Substitutions in a minibinder against a gamma-glutamylcyclotransferase family protein

The starting design was a helical minibinder of 87 residues: MKSIEELVEEFRRLVEAGAEESRIVQLAMAIVRNLWVRGVSSEEAERVKEEILRILREAGGPAAKYVPQLRRIFERAIRAIRRREAQ

Its target was a gamma-glutamylcyclotransferase family protein from Gammaproteobacteria, or possibly one domain of it: MAGFLLSGVSIDGAGAVRVFVYGTLRKGQANHGQLRSAEFLGRHRTEPEFRMLDLGPYPGVARGGRTAITGEVYAINQTILVRLDRLEDYPQTYDRERLATPWGPAFIYLYRWPTLDSPTVASGDWPSHRARRS

Every structure and outcome described here was computed, and none has been tested at the bench.

The binder laid helices 2 and 4 across a surface made mostly of loops. Along helix 2, E21, S22, V25 and Q26 gathered around the target's W113, M29 lay against target L55, Y58 and Y111, and V32, R33 and W36 covered the target stretch from D54 to P57. Along helix 4, Q69 met target Q92, R72 and R76 formed salt bridges with target D89 and E88 respectively, A80 touched target P57, and R83 reached target A30. Each round changed the running best, which at first was this design.

Round 1. Q26F replaced a helix 2 glutamine that lay against target W113 and T115 and hydrogen-bonded to the backbone of P114. On this prediction, the substitution would make binding far weaker, and it was dropped. The variant could not be placed reliably on the target, so there were no new contacts to read. A phenyl ring cannot make that hydrogen bond, and it may also have been too bulky beside the loop.

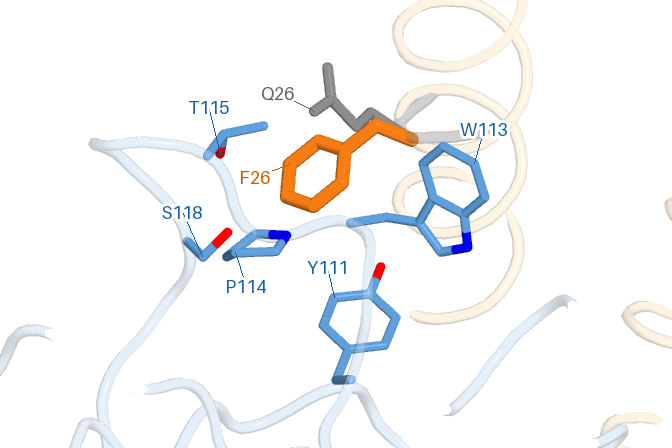
Q26F laid onto the earlier design's pose, with the old side chain in gray, the new one in orange, and target residues including W113, P114 and T115 in blue. Each close-up shows one of several predicted models, with close polar atoms joined by dashes; the text follows the consensus of the predictions, so the two can differ.

Round 2. R33Y exchanged a helix 2 arginine that formed a salt bridge with target D54, bonded to its backbone, and touched L55, G56 and P119. With tyrosine, predicted binding came out stronger than for the running best, and R33Y was carried forward. The ring touched the same target residues without either polar interaction. This patch probably gained more from a broad, rigid surface than from a flexible, charged chain that is costly to strip of water.

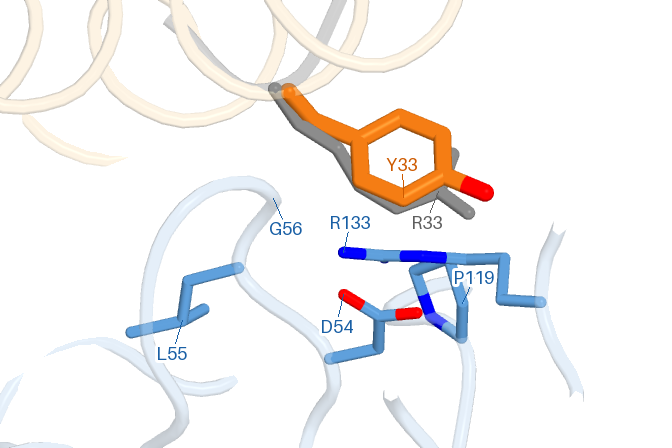
R33Y beside target D54, L55, G56 and P119.

Round 3. R76I altered the helix 4 arginine that rested on target Y58 and paired with E88. Introduced into this binder, it was a predicted setback for binding and was not kept. Isoleucine still touched Y58, but the salt bridge was gone. The binder's R72 also gained a bond to the backbone of target R86, with their positive charges close together. Losing the pairing with E88 seemed the likeliest cost.

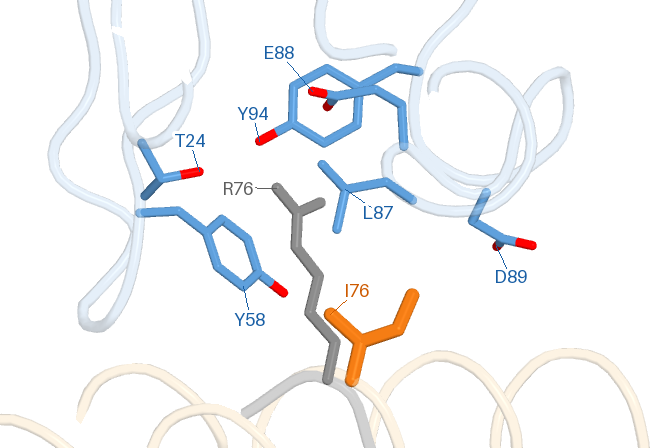
R76I with target Y58, L87, E88 and Y94.

Round 4. Y33K and R76V together replaced the tyrosine covering target D54 to G56 and P119, and the arginine engaging target Y58 and E88. The prediction was for far weaker binding, so the running best stood. No dependable bound arrangement emerged. Disturbing both contact helices at once may have been too much, though the blame could not be divided between the substitutions.

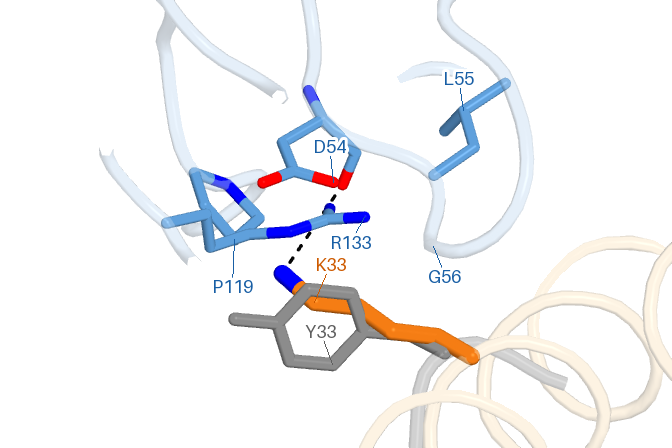
Y33K near target D54, L55, G56, P119 and R133.

Round 5. A80V enlarged a helix 4 alanine that sat against target P57. With valine, computed binding came out weaker than for the running best, and alanine stayed. Valine reached target A30 as well as P57, while the binder's R76 picked up target Y94 and its R83 bonded to the backbone of A30. These added contacts did not explain the loss. One possibility was that a β-branched residue suited the helix less well.

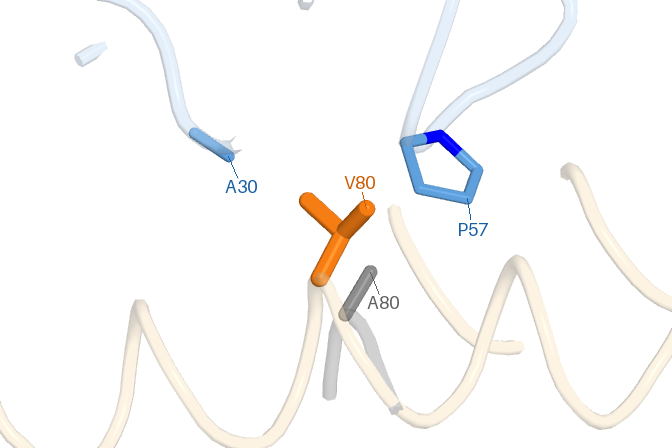
A80V next to target A30 and P57.

Round 6. V32S put a small polar residue in place of the helix 2 valine touching target P57. In the modelled complex this was a setback for binding, and it was discarded. Serine made no lasting contact with the target. Although the binder's R76 gained a bond to the backbone of target L87, its M29 lost target Y58, its W36 lost the bond to target G56, and its R83 left target A30. The valine's nonpolar contact with the proline apparently helped seat the surrounding side chains.

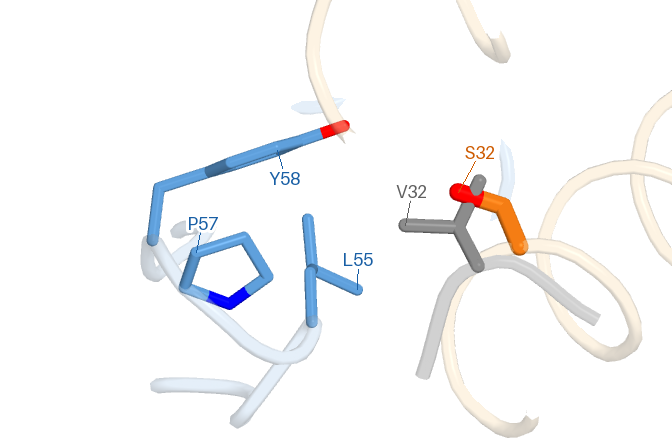
V32S with target L55, P57 and Y58.

Round 7. Q26N shortened the glutamine that, in the running best, bonded to the backbones of target W113 and P114, while R72Q neutralized the helix 4 arginine paired with target D89. On this prediction, the pair would weaken binding, and neither was retained. N26 still touched target W113 and T115, and Q72 still touched D89, but the hydrogen bonds and the salt bridge had vanished. Either loss, or both, could have been responsible.

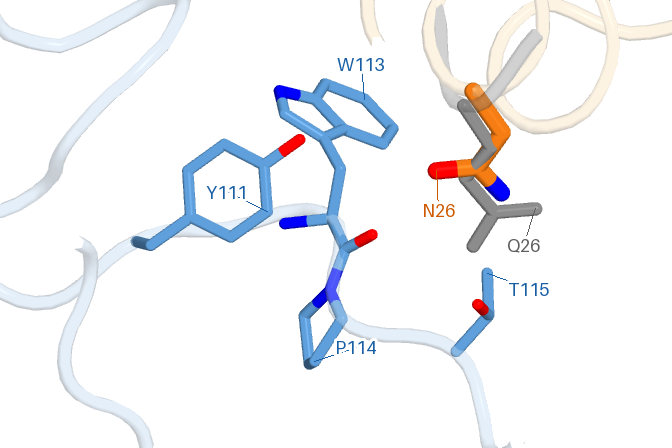
Q26N beside target Y111, W113, P114 and T115.

Round 8. Y33E changed the tyrosine lying over target D54 and its neighbours, and R76F changed the arginine at target Y58 and E88. With both, predicted binding came out far weaker than for the running best, which remained in place. The binder's position on the target was too uncertain to assign contacts. A carboxylate facing D54 would plausibly be repelled, on top of the lost pairing with E88.

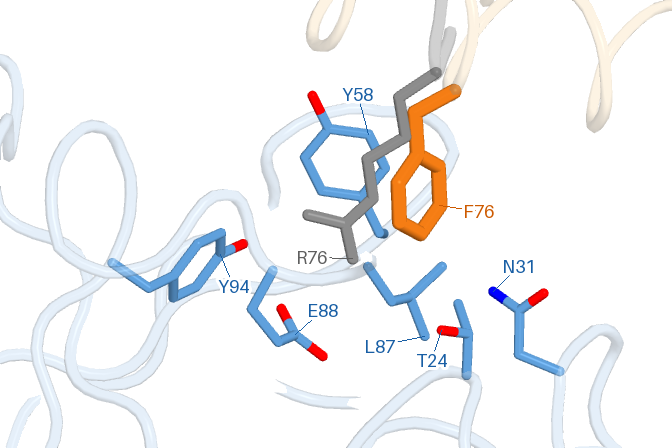
R76F among target T24, Y58, L87, E88 and Y94.

Round 9. Y33L swapped the ring that spanned target D54, L55, G56 and P119 for an aliphatic side chain. Introduced alone, it was a computed setback for binding, so tyrosine was kept. Leucine held on to L55 and P119 but no longer reached D54 or G56. This suggested that the length and flat face of tyrosine mattered beyond simple hydrophobicity.

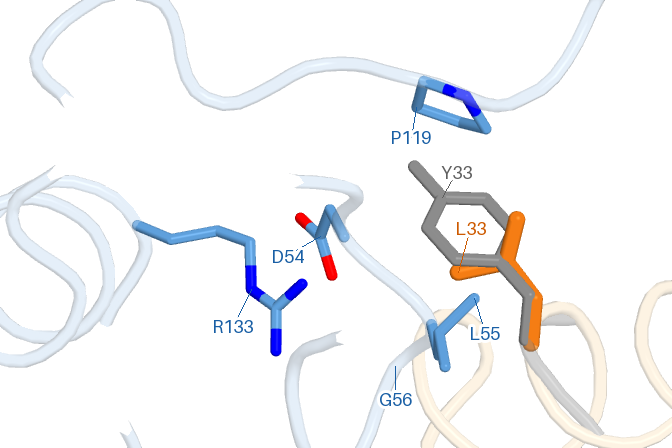
Y33L against target D54, L55, G56 and P119.

Round 10. Y33R returned the original arginine to the tyrosine's patch around target D54, and A80Q lengthened the alanine on target P57. Together they were predicted to make binding weaker and were set aside. R33 recovered its salt bridge and backbone bond with D54, but lay near the like charge of target R133. Q80 bonded to the backbone of P57 and the binder's R83 to target N31, while its Q69 lost a bond to the backbone of target Q92. The result agreed with the earlier preference for tyrosine, leaving the effect of A80Q itself unknown.

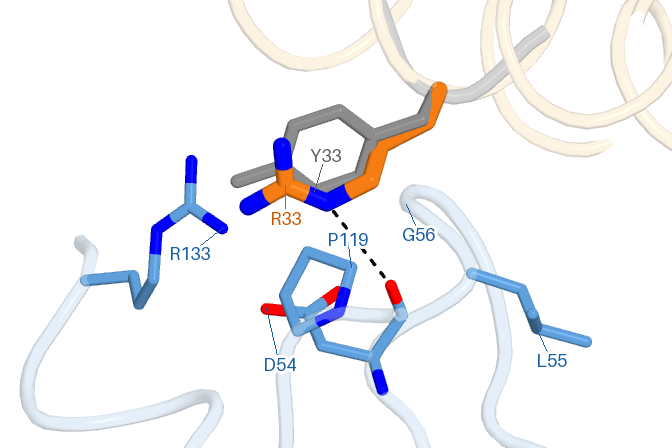
Y33R with target D54, G56, P119 and R133.

Round 11. Q69Y replaced the helix 4 glutamine that touched target Q92 and bonded to its backbone. With tyrosine here, modelled binding came out far weaker than for the running best, and glutamine stayed. The ring contacted target Q92 and W113 but did not make the backbone bond. Extra surface was apparently a poor substitute for a well-placed amide.

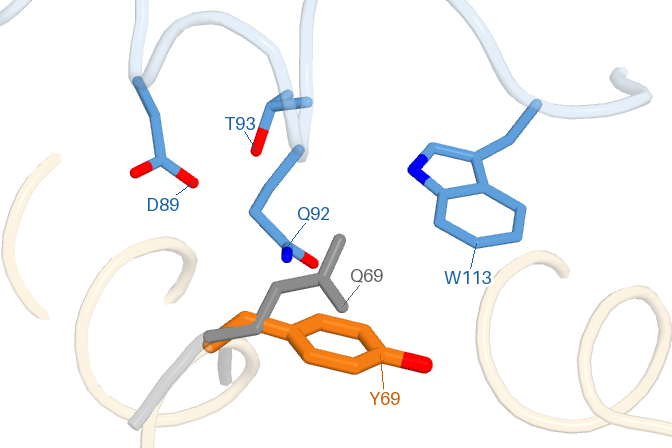
Q69Y near target D89, Q92, T93 and W113.

Round 12. V25W and Q26R enlarged neighbouring helix 2 residues on target W113, of which the glutamine also touched T115 and bonded to that loop's backbone. In this binder they were a predicted setback for binding and were not adopted. R26 preserved the glutamine's contacts, and W25 added a contact with target Q92 and a hydrogen bond to T93. The binder's Q69, however, lost its bond to the Q92 backbone. The large indole may have crowded it, although neither substitution was tried alone.

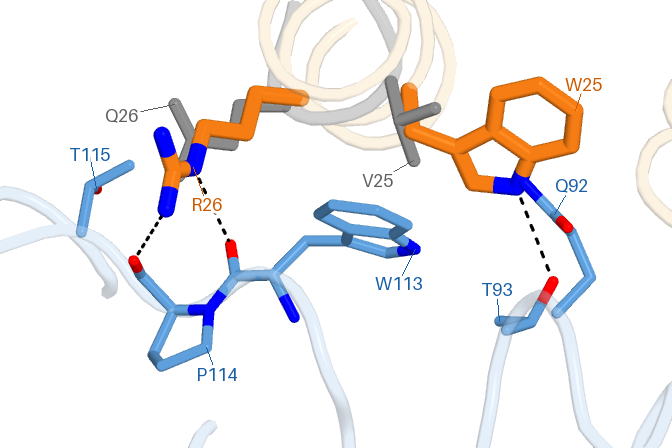
V25W and Q26R with target Q92, T93, W113, P114 and T115.

Round 13. E10A changed a helix 1 glutamate that had no persistent target contact, and E21R reversed the charge of a helix 2 residue touching target W113. On this prediction, the pair would make binding stronger, and both joined R33Y in the running best. A10 stayed out of the interface. R21 kept the W113 contact and hydrogen-bonded to target Q92, despite lying close to the positive target R112. The new bond was a plausible source of the gain, but alanine's helix preference or the shift in overall charge could also have contributed.

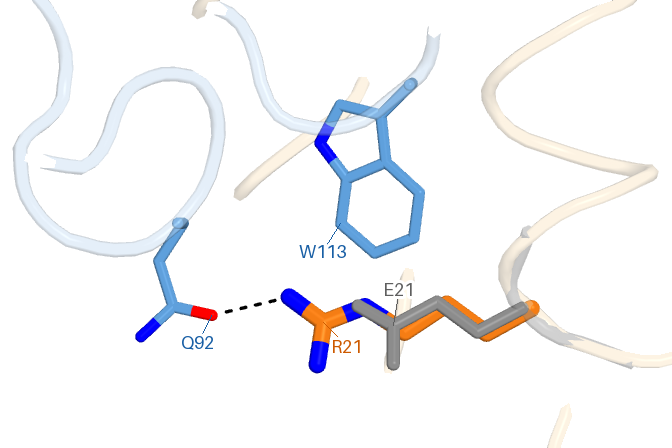
E21R beside target Q92 and W113.

Round 14. S22K put a long, positive side chain in place of the helix 2 serine against target W113. With lysine, predicted binding came out about equal to the running best, which kept its serine. Lysine touched W113 and found no other partner, suggesting that this position had room to spare but little to offer a charge.

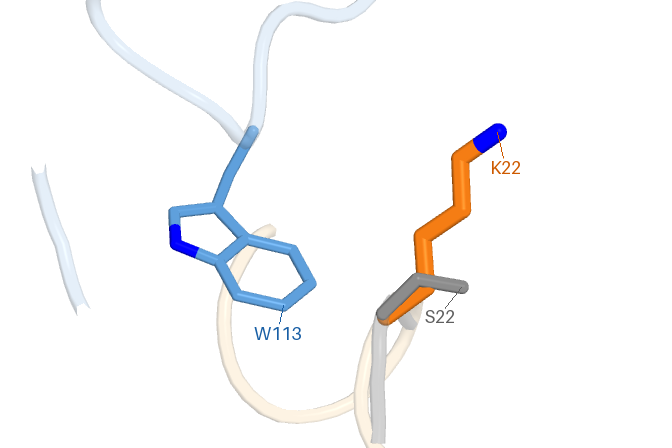
S22K next to target W113.

Round 15. V25A trimmed the valine resting on target W113. Introduced into this binder, it was a large setback for computed binding and was rejected. Alanine still touched W113, but the binder's I73 lost a contact it had been making with target T93, and its R21 was no longer near target R112. The valine's bulk probably filled space against the indole and helped set how both helices lay.

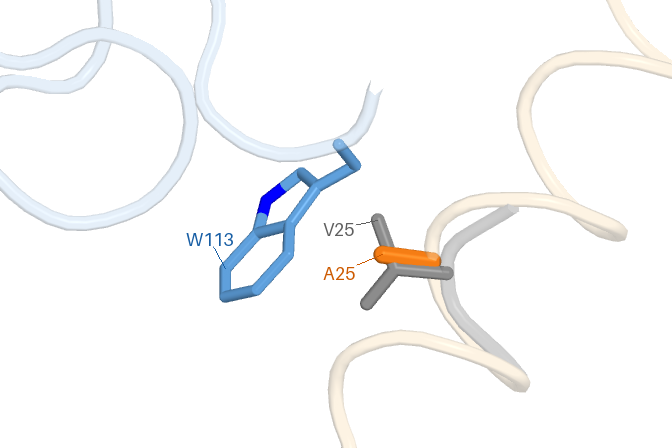
V25A against target W113.

Round 16. R76P placed proline in helix 4, where arginine met target Y58 and E88. Binding was predicted to become far weaker, and the running best was unchanged. The variant gave no trustworthy placement on the target. Besides removing the charge, proline lacks the backbone NH that a helix uses for hydrogen bonding, so it may have distorted helix 4.

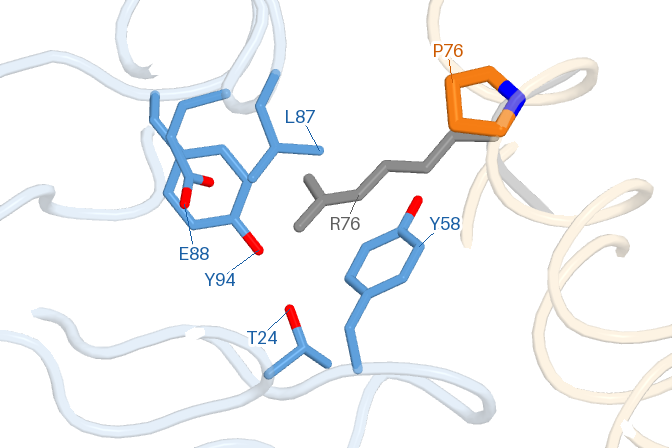
R76P laid onto the earlier design's pose, with target Y58, L87, E88 and Y94.

Round 17. R76F, this time alone, replaced the same arginine on target Y58 and E88. With phenylalanine, modelled binding came out weaker than for the running best, so arginine remained. The ring lay against target Y58 and L87 but offered nothing to E88. As with isoleucine, nonpolar contact did not appear to repay the lost salt bridge.

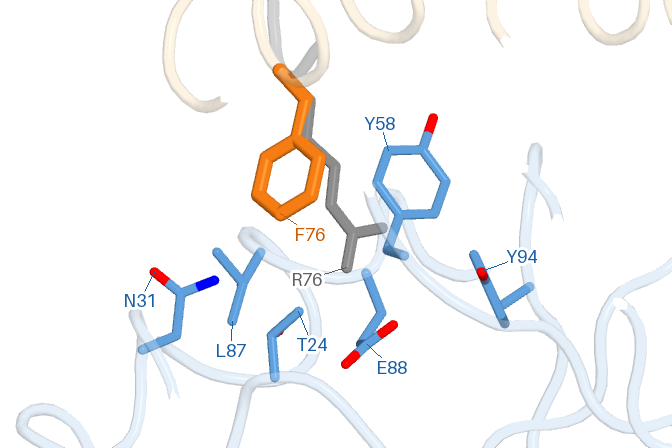
R76F beside target Y58, L87, E88 and Y94.

Round 18. Q69L put a nonpolar residue of similar size in place of the glutamine, which by now bonded to target T93 as well as the Q92 backbone. It was a large predicted setback for binding and was not kept. Leucine touched Q92 but made neither bond, while the binder's R21 lost its bond to Q92 and its I73 came off T93. Taken with Q69Y, this pointed to the amide's hydrogen bonding as what held this corner together.

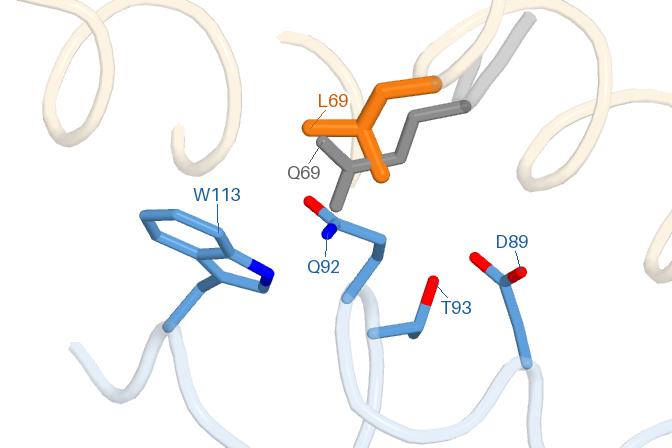
Q69L with target D89, Q92, T93 and W113.

The best design overall came from round 13 and carried E10A, E21R and R33Y: MKSIEELVEAFRRLVEAGAERSRIVQLAMAIVYNLWVRGVSSEEAERVKEEILRILREAGGPAAKYVPQLRRIFERAIRAIRRREAQ

It was predicted to bind far better than the starting design, and its interface was modelled with confidence.

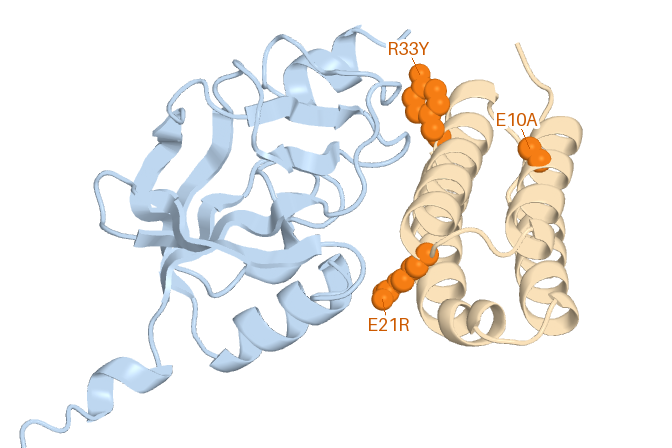
The whole final complex, with the target in pale blue, the binder in pale orange, and the side chains from E10A, E21R and R33Y as orange spheres.

On the binder's helix 2, the predictions favored nonpolar side chains sized to the target's loops: valine at 25 against W113, valine at 32 against P57, and tyrosine at 33 across D54 to G56 and P119. Glutamine at 26 supplied the reach to bond to the target backbone at P114. The binder's M29 and W36 also lay in the interface but were never varied. Arginine at 21 was favored together with alanine at 10, and position 22 accepted serine or lysine.

On helix 4, the predictions favored specific polar partners: glutamine at 69 for target Q92 and T93, arginine at 76 for target E88 and, less certainly, arginine at 72 for target D89. Alanine was preferred to valine at 80. They argued against hydrophobic replacements at 26, 69 or 76, shrinking the valines at 25 or 32, and proline at 76. Added contacts alone were a poor guide, since several variants touched more of the target and were still predicted to bind less well.